Client: I have a nanobody aimed at an ATP-cone domain-containing protein, possibly just one domain of it.

Target sequence: MTLVVKRKGRKEAFDEKKLYASIFAACQECGLENEKSEHISEKIVHELNAHLKDRHEVNSTEIFGFVIEKLARLNEAVAFMYETHRDLVRS

Starting nanobody: QVQLVESGGGLVQAGASLRLSCAASGSIDDSVVVLIGWYRQAPGKQRELVAAINVRKGRTNYADSVKGRFTISRDRAKNMVYLQMNSLKPEDTAVYYCNFFFRDGSSKYESWGQGTQVTVSS

This is the structural model for those sequences.
């Protein structure tokens, strides 16, 4: 199980579902259909899991940069929205 | 808080231009402004991003469907945000909304305008 090291040093388990939801929300902000949004979200999560294979720890900034880079190759607007951290934590 | 009022919408023929304005009122602390954007919602569709400014990075982005035709800009001194829309198409018909997204530490919040209707006839 890969641990994510947050900016203040706190460690937590990698939450694949939270990442998926954040990417999906960015896709919806850009008006993408549900099917396309699911495809993009699944693809990025799959690629990240492969990238983290055999990793014990990873900085959250590395995950963030990886996701933005891969999203930008698929859809620049989605990557732009994801970068803003617009998906609200305390709505 | 910040109130936003859009204007400049209307009925135009395909190929025409319109400039939308968004007047922001109230005190705006730019250190907490993250994103300024124009969104649109057509009947039966969900609201979608049209154009946005990432204020902290100084970057803009556009939906693929409007690239090369629409330009977002901001006049900070006048607290105005604009959307210049050229070569309008029937597919651009929608209510257009201005949005400011703010982040202050862990707090995230936003303001929306009430929208302005743009109708493009063929």
């Amino acid at each position: 199980m890969t641990l994510v090291v947050k900016r203040k040093g706190r460690k937590e388990a990698f939450d694949e579902k939270k990442l998926y939801a954040s990417i999906f929300a960015a896709c919806q902000e850009c008006g993408l259909e549900n099917e396309k949004s699911e495809h993009i979200s699944e693809k990025i999560v799959h690629e990240l899991n492969a990238h983290l294979k055999d990793r014990h720890e990873v900085n959250s900034t590395e995950i963030f940069g990886f996701v933005i880079e891969k999203l930008a190759r698929l859809n620049e607007a989605v990557a732009f929205m994801y970068e803003t951290h617009r998906d609200l934590v305390r709505s | 808080q910040v109130q936003l009022v859009e204007s400049g919408g209307g009925l135009v023929q395909a190929g025409a231009s319109l400039r939308l304005s968004c007047a922001a009122s109230g005190s705006i602390d730019d250190s907490v402004v993250v994103l300024i954007g124009w969104y649109r919602q057509a009947p039966g569709k969900q609201r979608e991003l049209v154009a946005a400014i990432n204020v902290r990075k100084g970057r803009t982005n556009y939906a693929d469907s409007v690239k090369g035709r629409f330009t977002i800009s901001r006049d900070r001194a006048k607290n105005m945000v604009y959307l210049q829309m050229n070569s309008l198409k029937p597919e651009d018909t929608a209510v257009y909304y201005c949005n400011f997204f703010f982040r202050d530490g862990s707090s995230k919040y936003e303001s929306w305008g009430q929208g302005t209707q743009v109708t493009v006839s063929s």

How does it sit?

Consultant: Every structure and outcome here is computed, not measured. Numbering runs sequentially along each chain, with no antibody scheme. The nanobody lies against a mostly helical surface. Its Leu35, Ala52, Asn54 and Asn61 gather around target Phe80, while framework Tyr39, Gln46 and Leu49 meet target Gln28 to Cys30. Binder Lys57, Lys67 and Glu110 form salt bridges with target Glu83, Glu76 and Arg86, respectively, and CDR3 reaches target His85 and Leu88.

Client: What does K57R+R59K+R103K do?

Consultant: Predicted binding is weaker. Binder Lys57 has a salt bridge to target Glu83, while Arg59 and Arg103 only graze the target. The swaps preserve charge, yet the candidate has no reliable pose, so contacts cannot explain the loss.

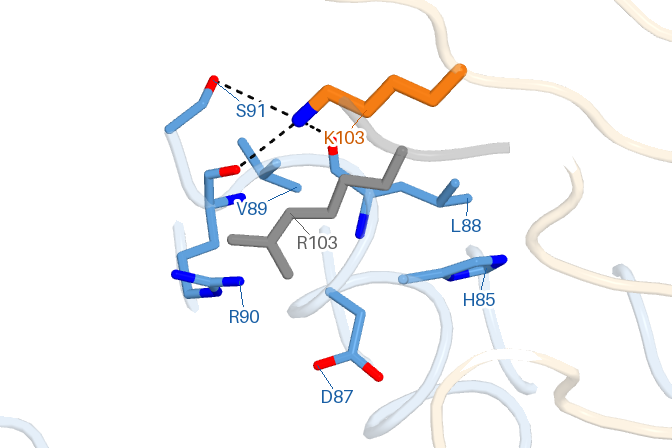
R103K near target His85 and Leu88, with the old side chain gray, the new one orange and target residues blue. Here and below, any dashes link polar atoms that lie close in one sampled model; a bond that most other predictions lack is treated as absent in the text.

Client: And V33I+K57R+K108P?

Consultant: It is predicted to bind much more weakly. In the starting design, Val33 has no lasting contact, and Lys108 touches target Leu88 and hydrogen-bonds to the backbone of His85. Proline cannot donate that bond, but with no dependable pose and several changes, the cause stays open.

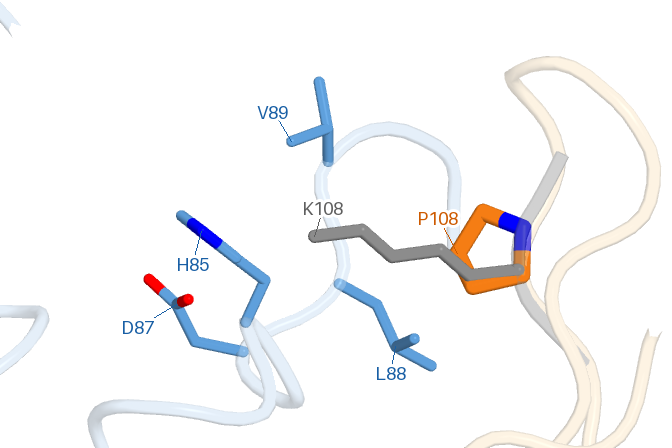
K108P, overlaid on the earlier pose, near target His85 and Leu88.

Client: What about I53R+K108Y?

Consultant: Predicted binding is far weaker, again with an uncertain pose. Ile53 in CDR2 only brushes target Phe80. Arginine puts a charge in that hydrophobic position, and tyrosine replaces the flexible Lys108 with a ring; either could be responsible.

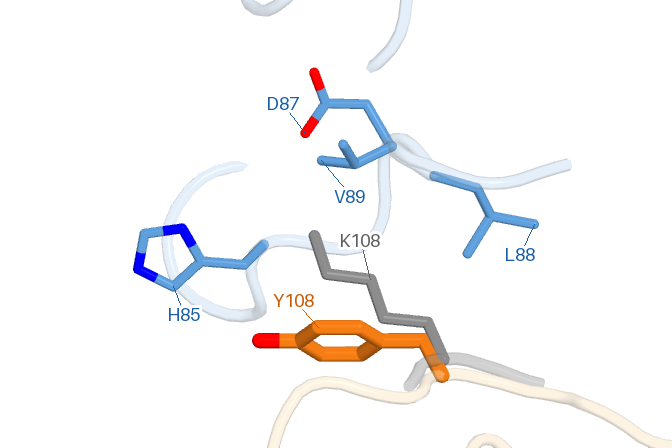
K108Y, overlaid on the earlier pose, near target His85 and Leu88.

Client: How does V55T+F101K+R103K fare?

Consultant: This candidate is predicted to bind more tightly and becomes the running best. In CDR3, Phe101 rests against target Arg86 and Leu88; Lys101 keeps the Leu88 contact and adds a salt bridge to Glu29. Where Arg103 skims target His85, Lys103 lies along Leu88 and hydrogen-bonds to the backbones of Leu88 and Arg90. Position 55 makes no stable contact either way. Binder Asn54 and Lys57 also gain polar links to target Asp87. The lysines plausibly help, though no substitution is isolated.

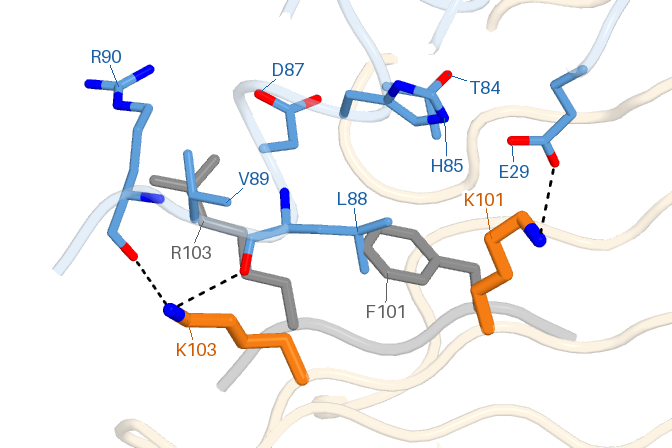
F101K and R103K with target Glu29, Leu88 and Arg90.

Client: From there, what does V34P do in CDR1?

Consultant: It makes predicted binding much weaker. Proline touches target Leu88 as valine does, but binder Asn54 loses its hydrogen bonds to target Thr84 and Asp87. Proline's constrained backbone may distort the neighboring loops.

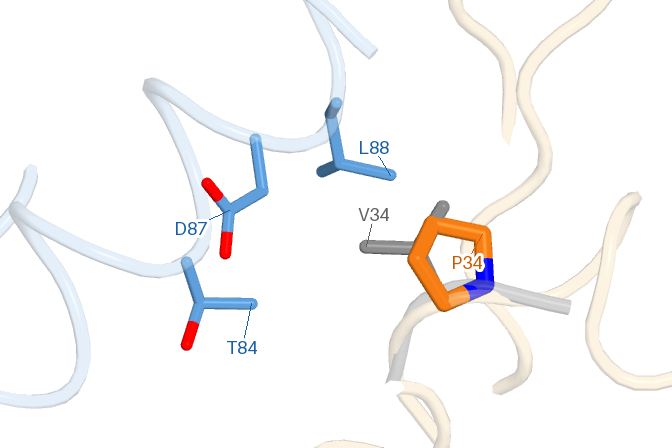
V34P near target Thr84, Asp87 and Leu88.

Client: And T60F+N61M in CDR2?

Consultant: Predicted binding is about the same, so neither is kept. Phe60 grazes target Phe80 like threonine, and Met61 meets target Ala77 and Phe80 like asparagine. Binder Gln46 and Leu49 lose contacts around target Gln28 to Gly31. The added hydrophobic bulk brings no apparent net benefit.

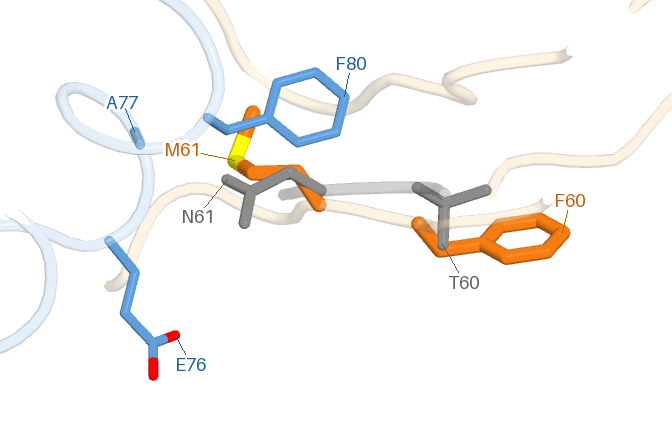
T60F and N61M beside target Ala77 and Phe80.

Client: What happens with I53V+R59E?

Consultant: The candidate is predicted to bind far more weakly, and its placement is uncertain. In the running best, Arg59 forms a salt bridge with target Glu83, which glutamate would be expected to repel. Shortening Ile53, at the fringe of target Phe80, could also contribute.

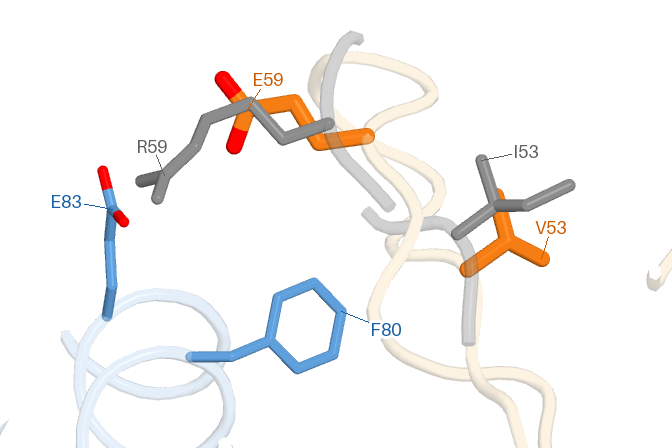
I53V and R59E with target Phe80 and Glu83.

Client: What about N54H alone?

Consultant: Predicted binding is much weaker. Binder Asn54 sits against target Phe80 while hydrogen-bonding to Thr84 and Asp87. No trustworthy pose emerges with histidine, so I can only infer that its larger ring fits poorly where the compact amide serves all these partners.

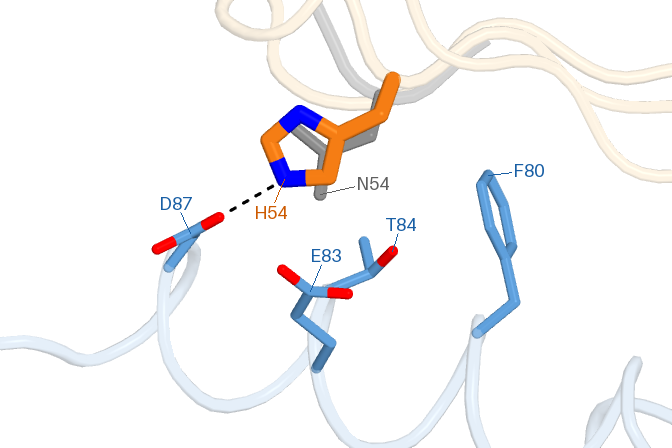
N54H among target Phe80, Thr84 and Asp87.

Client: And K57R by itself?

Consultant: Predicted binding is stronger, and this becomes the running best. Lys57 touches target Glu83 and pairs with Asp87, but sits near the like charge of target Arg90. Arg57 contacts both acids and forms salt bridges with each. Its broad guanidinium group probably spans them better than lysine's single amine.

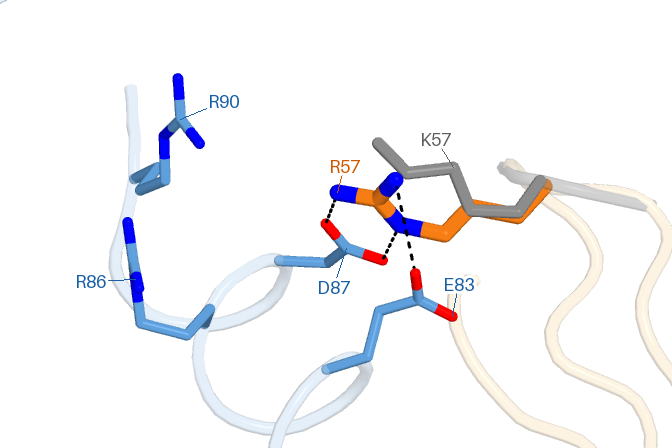
K57R with target Glu83, Asp87 and Arg90.

Client: How does K101Q+K108Q compare with that?

Consultant: It is predicted to bind much more weakly. Gln101 trades lysine's salt bridge to target Glu29 and contact with Leu88 for hydrogen bonds to Glu29 and His85. Gln108 loses lysine's faint touch on target Leu88 and Val89. Binder Leu49 also loses its backbone bond to target Glu29, and Asn54 its bond to Asp87. Neutralizing position 101 is a likely cause, though it is not isolated.

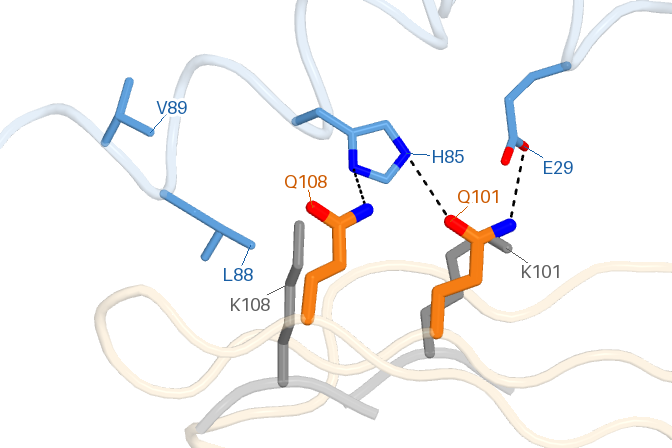
K101Q and K108Q with target Glu29, His85 and Leu88.

Client: What does L35R+N61D give?

Consultant: Far weaker predicted binding, with no settled pose. Leu35 in CDR1 nestles against target Phe80, Met81 and Thr84, and Asn61 against Ala77 and Phe80. Both substitutions bring charge to a largely nonpolar patch, where shedding water would probably be costly.

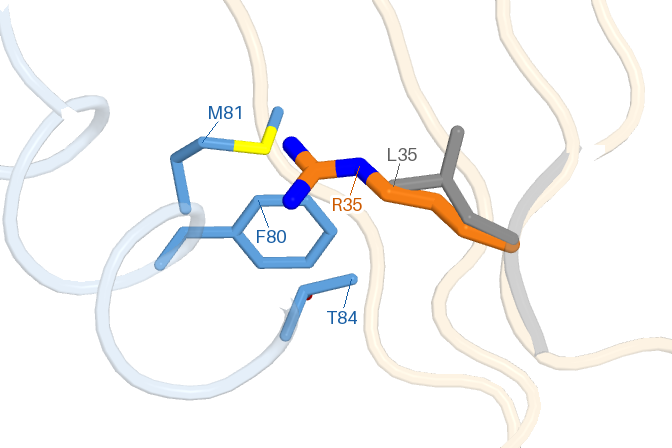
L35R, overlaid on the earlier pose, with target Phe80, Met81 and Thr84.

Client: And R59K+K101D+F102W?

Consultant: Predicted binding is much weaker. Lys59 preserves the salt bridge to target Glu83, but Asp101 turns the attraction to target Glu29 into a meeting of like charges. Trp102 loses phenylalanine's marginal contact with target Leu88, and binder Lys103 loses its bond to that residue's backbone. The charge reversal is the likeliest explanation.

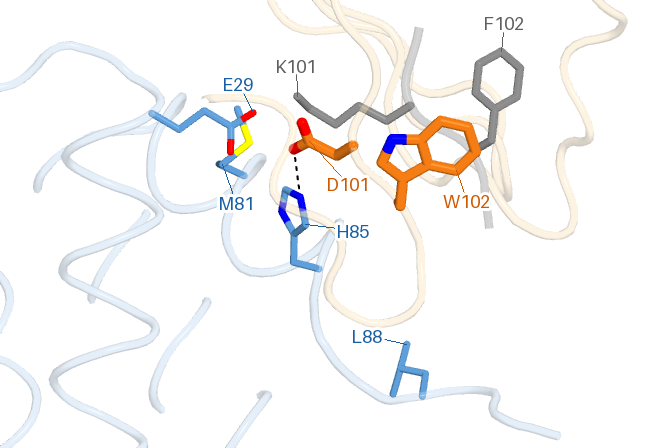
K101D and F102W with target Glu29 and Leu88.

Client: What about V32L+T55V+K101R?

Consultant: Predicted binding is essentially unchanged, and the running best stays. Binder positions 32 and 55 make no persistent contact before or after. Arg101 reproduces lysine's salt bridge to target Glu29 and contact with Leu88, suggesting either positive residue serves. Elsewhere, binder Lys103 gains a bond to target Arg90's backbone, while Leu35 loses touch with Met81.

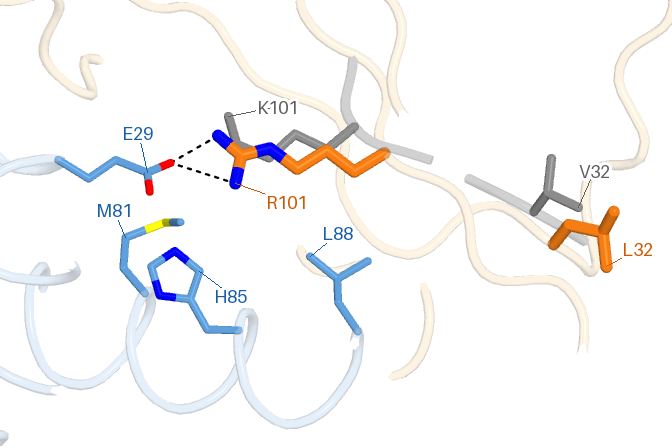
K101R and V32L, with target Glu29 and Leu88 drawn.

Client: How does I36V+G58R do?

Consultant: It is predicted to bind more tightly, so both substitutions carry forward. Neither position, in CDR1 and CDR2 respectively, holds a contact with the target before or after. Binder Leu49 gains one with target Phe80, which may reflect a subtle shift, but the contacts do not really explain the gain.

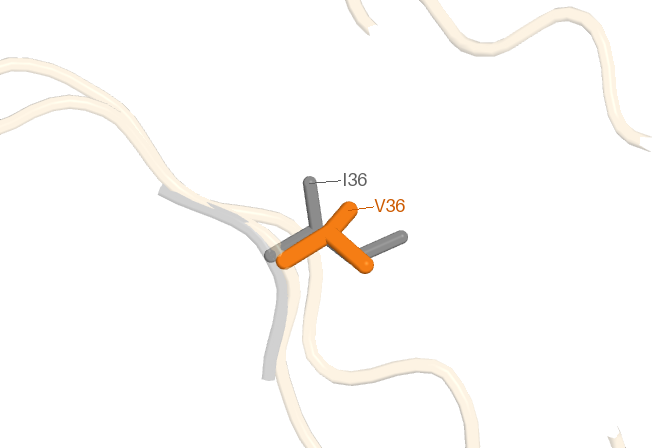
I36V, with no target residue near enough to draw.

Client: And R59K+K108P on that design?

Consultant: Predicted binding stays about level, so the pair is not adopted. Lys59 retains arginine's salt bridge to target Glu83 and adds contact with Phe80. Pro108 rests on target Leu88, which Lys108 only skims. Position 59 seems to accept either positive side chain.

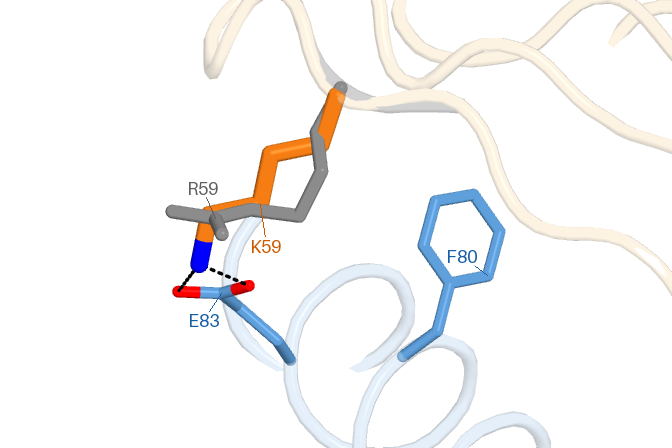
R59K beside target Phe80 and Glu83.

Client: What happens with L35D+N61D?

Consultant: The candidate is predicted to bind far more weakly and cannot be placed reliably. Binder Leu35 and Asn61 both border target Phe80. With either charge at position 35 faring badly, this patch seems to favor neutral partners, although both such candidates also carry N61D.

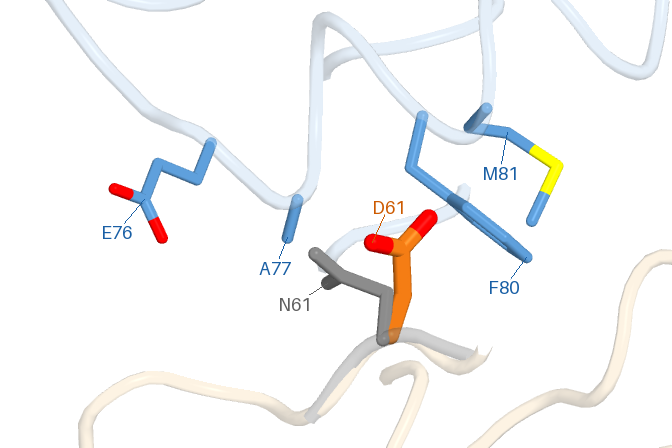
N61D, overlaid on the earlier pose, near target Glu76, Ala77 and Phe80.

Client: What about N54S+K103R?

Consultant: Predicted binding is weaker. Ser54 still touches target Phe80 but lacks asparagine's hydrogen bonds to Thr84 and Asp87, perhaps being too short. Arg103 keeps contact with target Leu88 and Val89, adds Arg90, and moves its backbone bond from Leu88 to Val89. Binder Leu49 and Arg57 lose some packing too. The missing Asn54 bonds are a plausible cause, though not an isolated one.

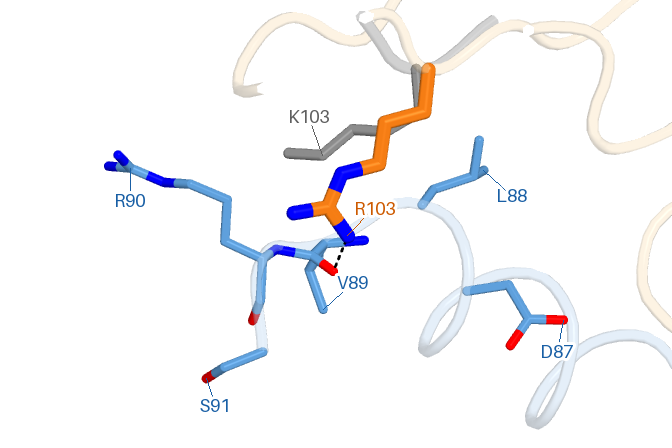
K103R along target Leu88, Val89 and Arg90.

Client: And R57K?

Consultant: It is predicted to bind more weakly. Lysine keeps the salt bridge to target Asp87 but gives up the one to Glu83, and binder Leu49 loses contact with target Phe80. This mirrors the earlier single swap, supporting the idea that arginine spans the acids better.

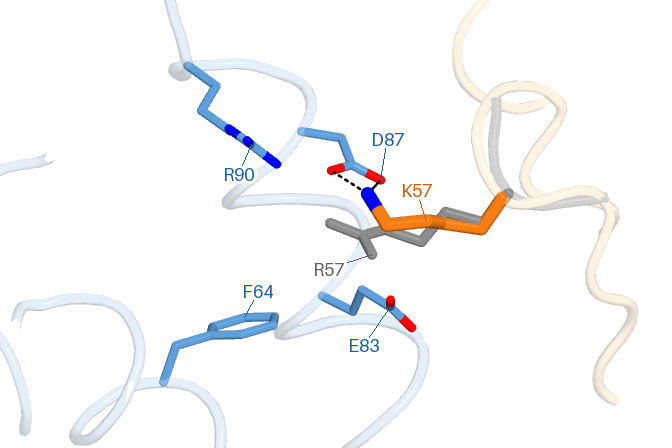
R57K with target Glu83 and Asp87.

Client: What does K108P do alone?

Consultant: Predicted binding shows no clear change, and the running best stands. Proline settles against target Leu88, replacing lysine's glancing contact with Leu88 and Val89. In this design, position 108 appears peripheral.

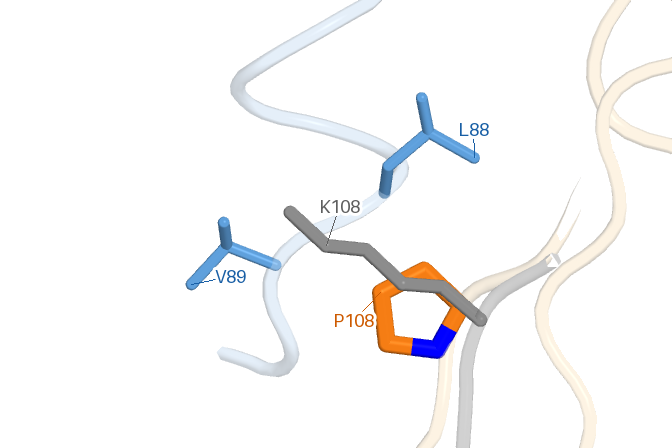
K108P beside target Leu88 and Val89.

Client: Which design is best overall?

Consultant: The one carrying I36V+V55T+K57R+G58R+F101K+R103K. It is predicted to bind far more tightly than the start, with a confidently modeled interface.

Its sequence: QVQLVESGGGLVQAGASLRLSCAASGSIDDSVVVLVGWYRQAPGKQRELVAAINTRRRRTNYADSVKGRFTISRDRAKNMVYLQMNSLKPEDTAVYYCNFKFKDGSSKYESWGQGTQVTVSS

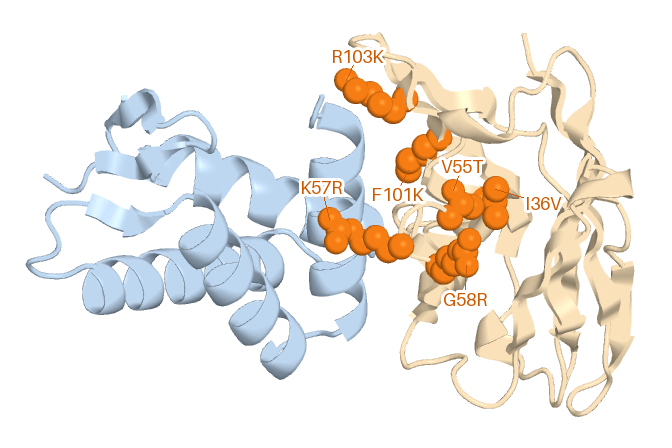
The final complex, target pale blue and binder pale orange, with side chains that differ from the start as orange spheres.

Client: So what does this target want from a binder?

Consultant: The predictions favor neutral packing around target Phe80, supplied by binder Leu35, Leu49, Ala52 and Asn61, with a compact amide at 54 bonding to target Thr84 and Asp87. They favor positive charges facing the target's acids: arginine at 57 for Glu83 and Asp87, and arginine or lysine at 59 for Glu83 and at 101 for Glu29. Binder Lys103 holds the backbone of target Leu88, while the framework contributes Tyr39, Gln46 and Leu49 around target Glu29 and Lys67 against Glu76.

They argue against proline at binder position 34 and histidine at 54. From combined substitutions, and so less certainly, they also disfavor serine at 54, charges at 35 and 61, and losing the positive charge at 59 or 101.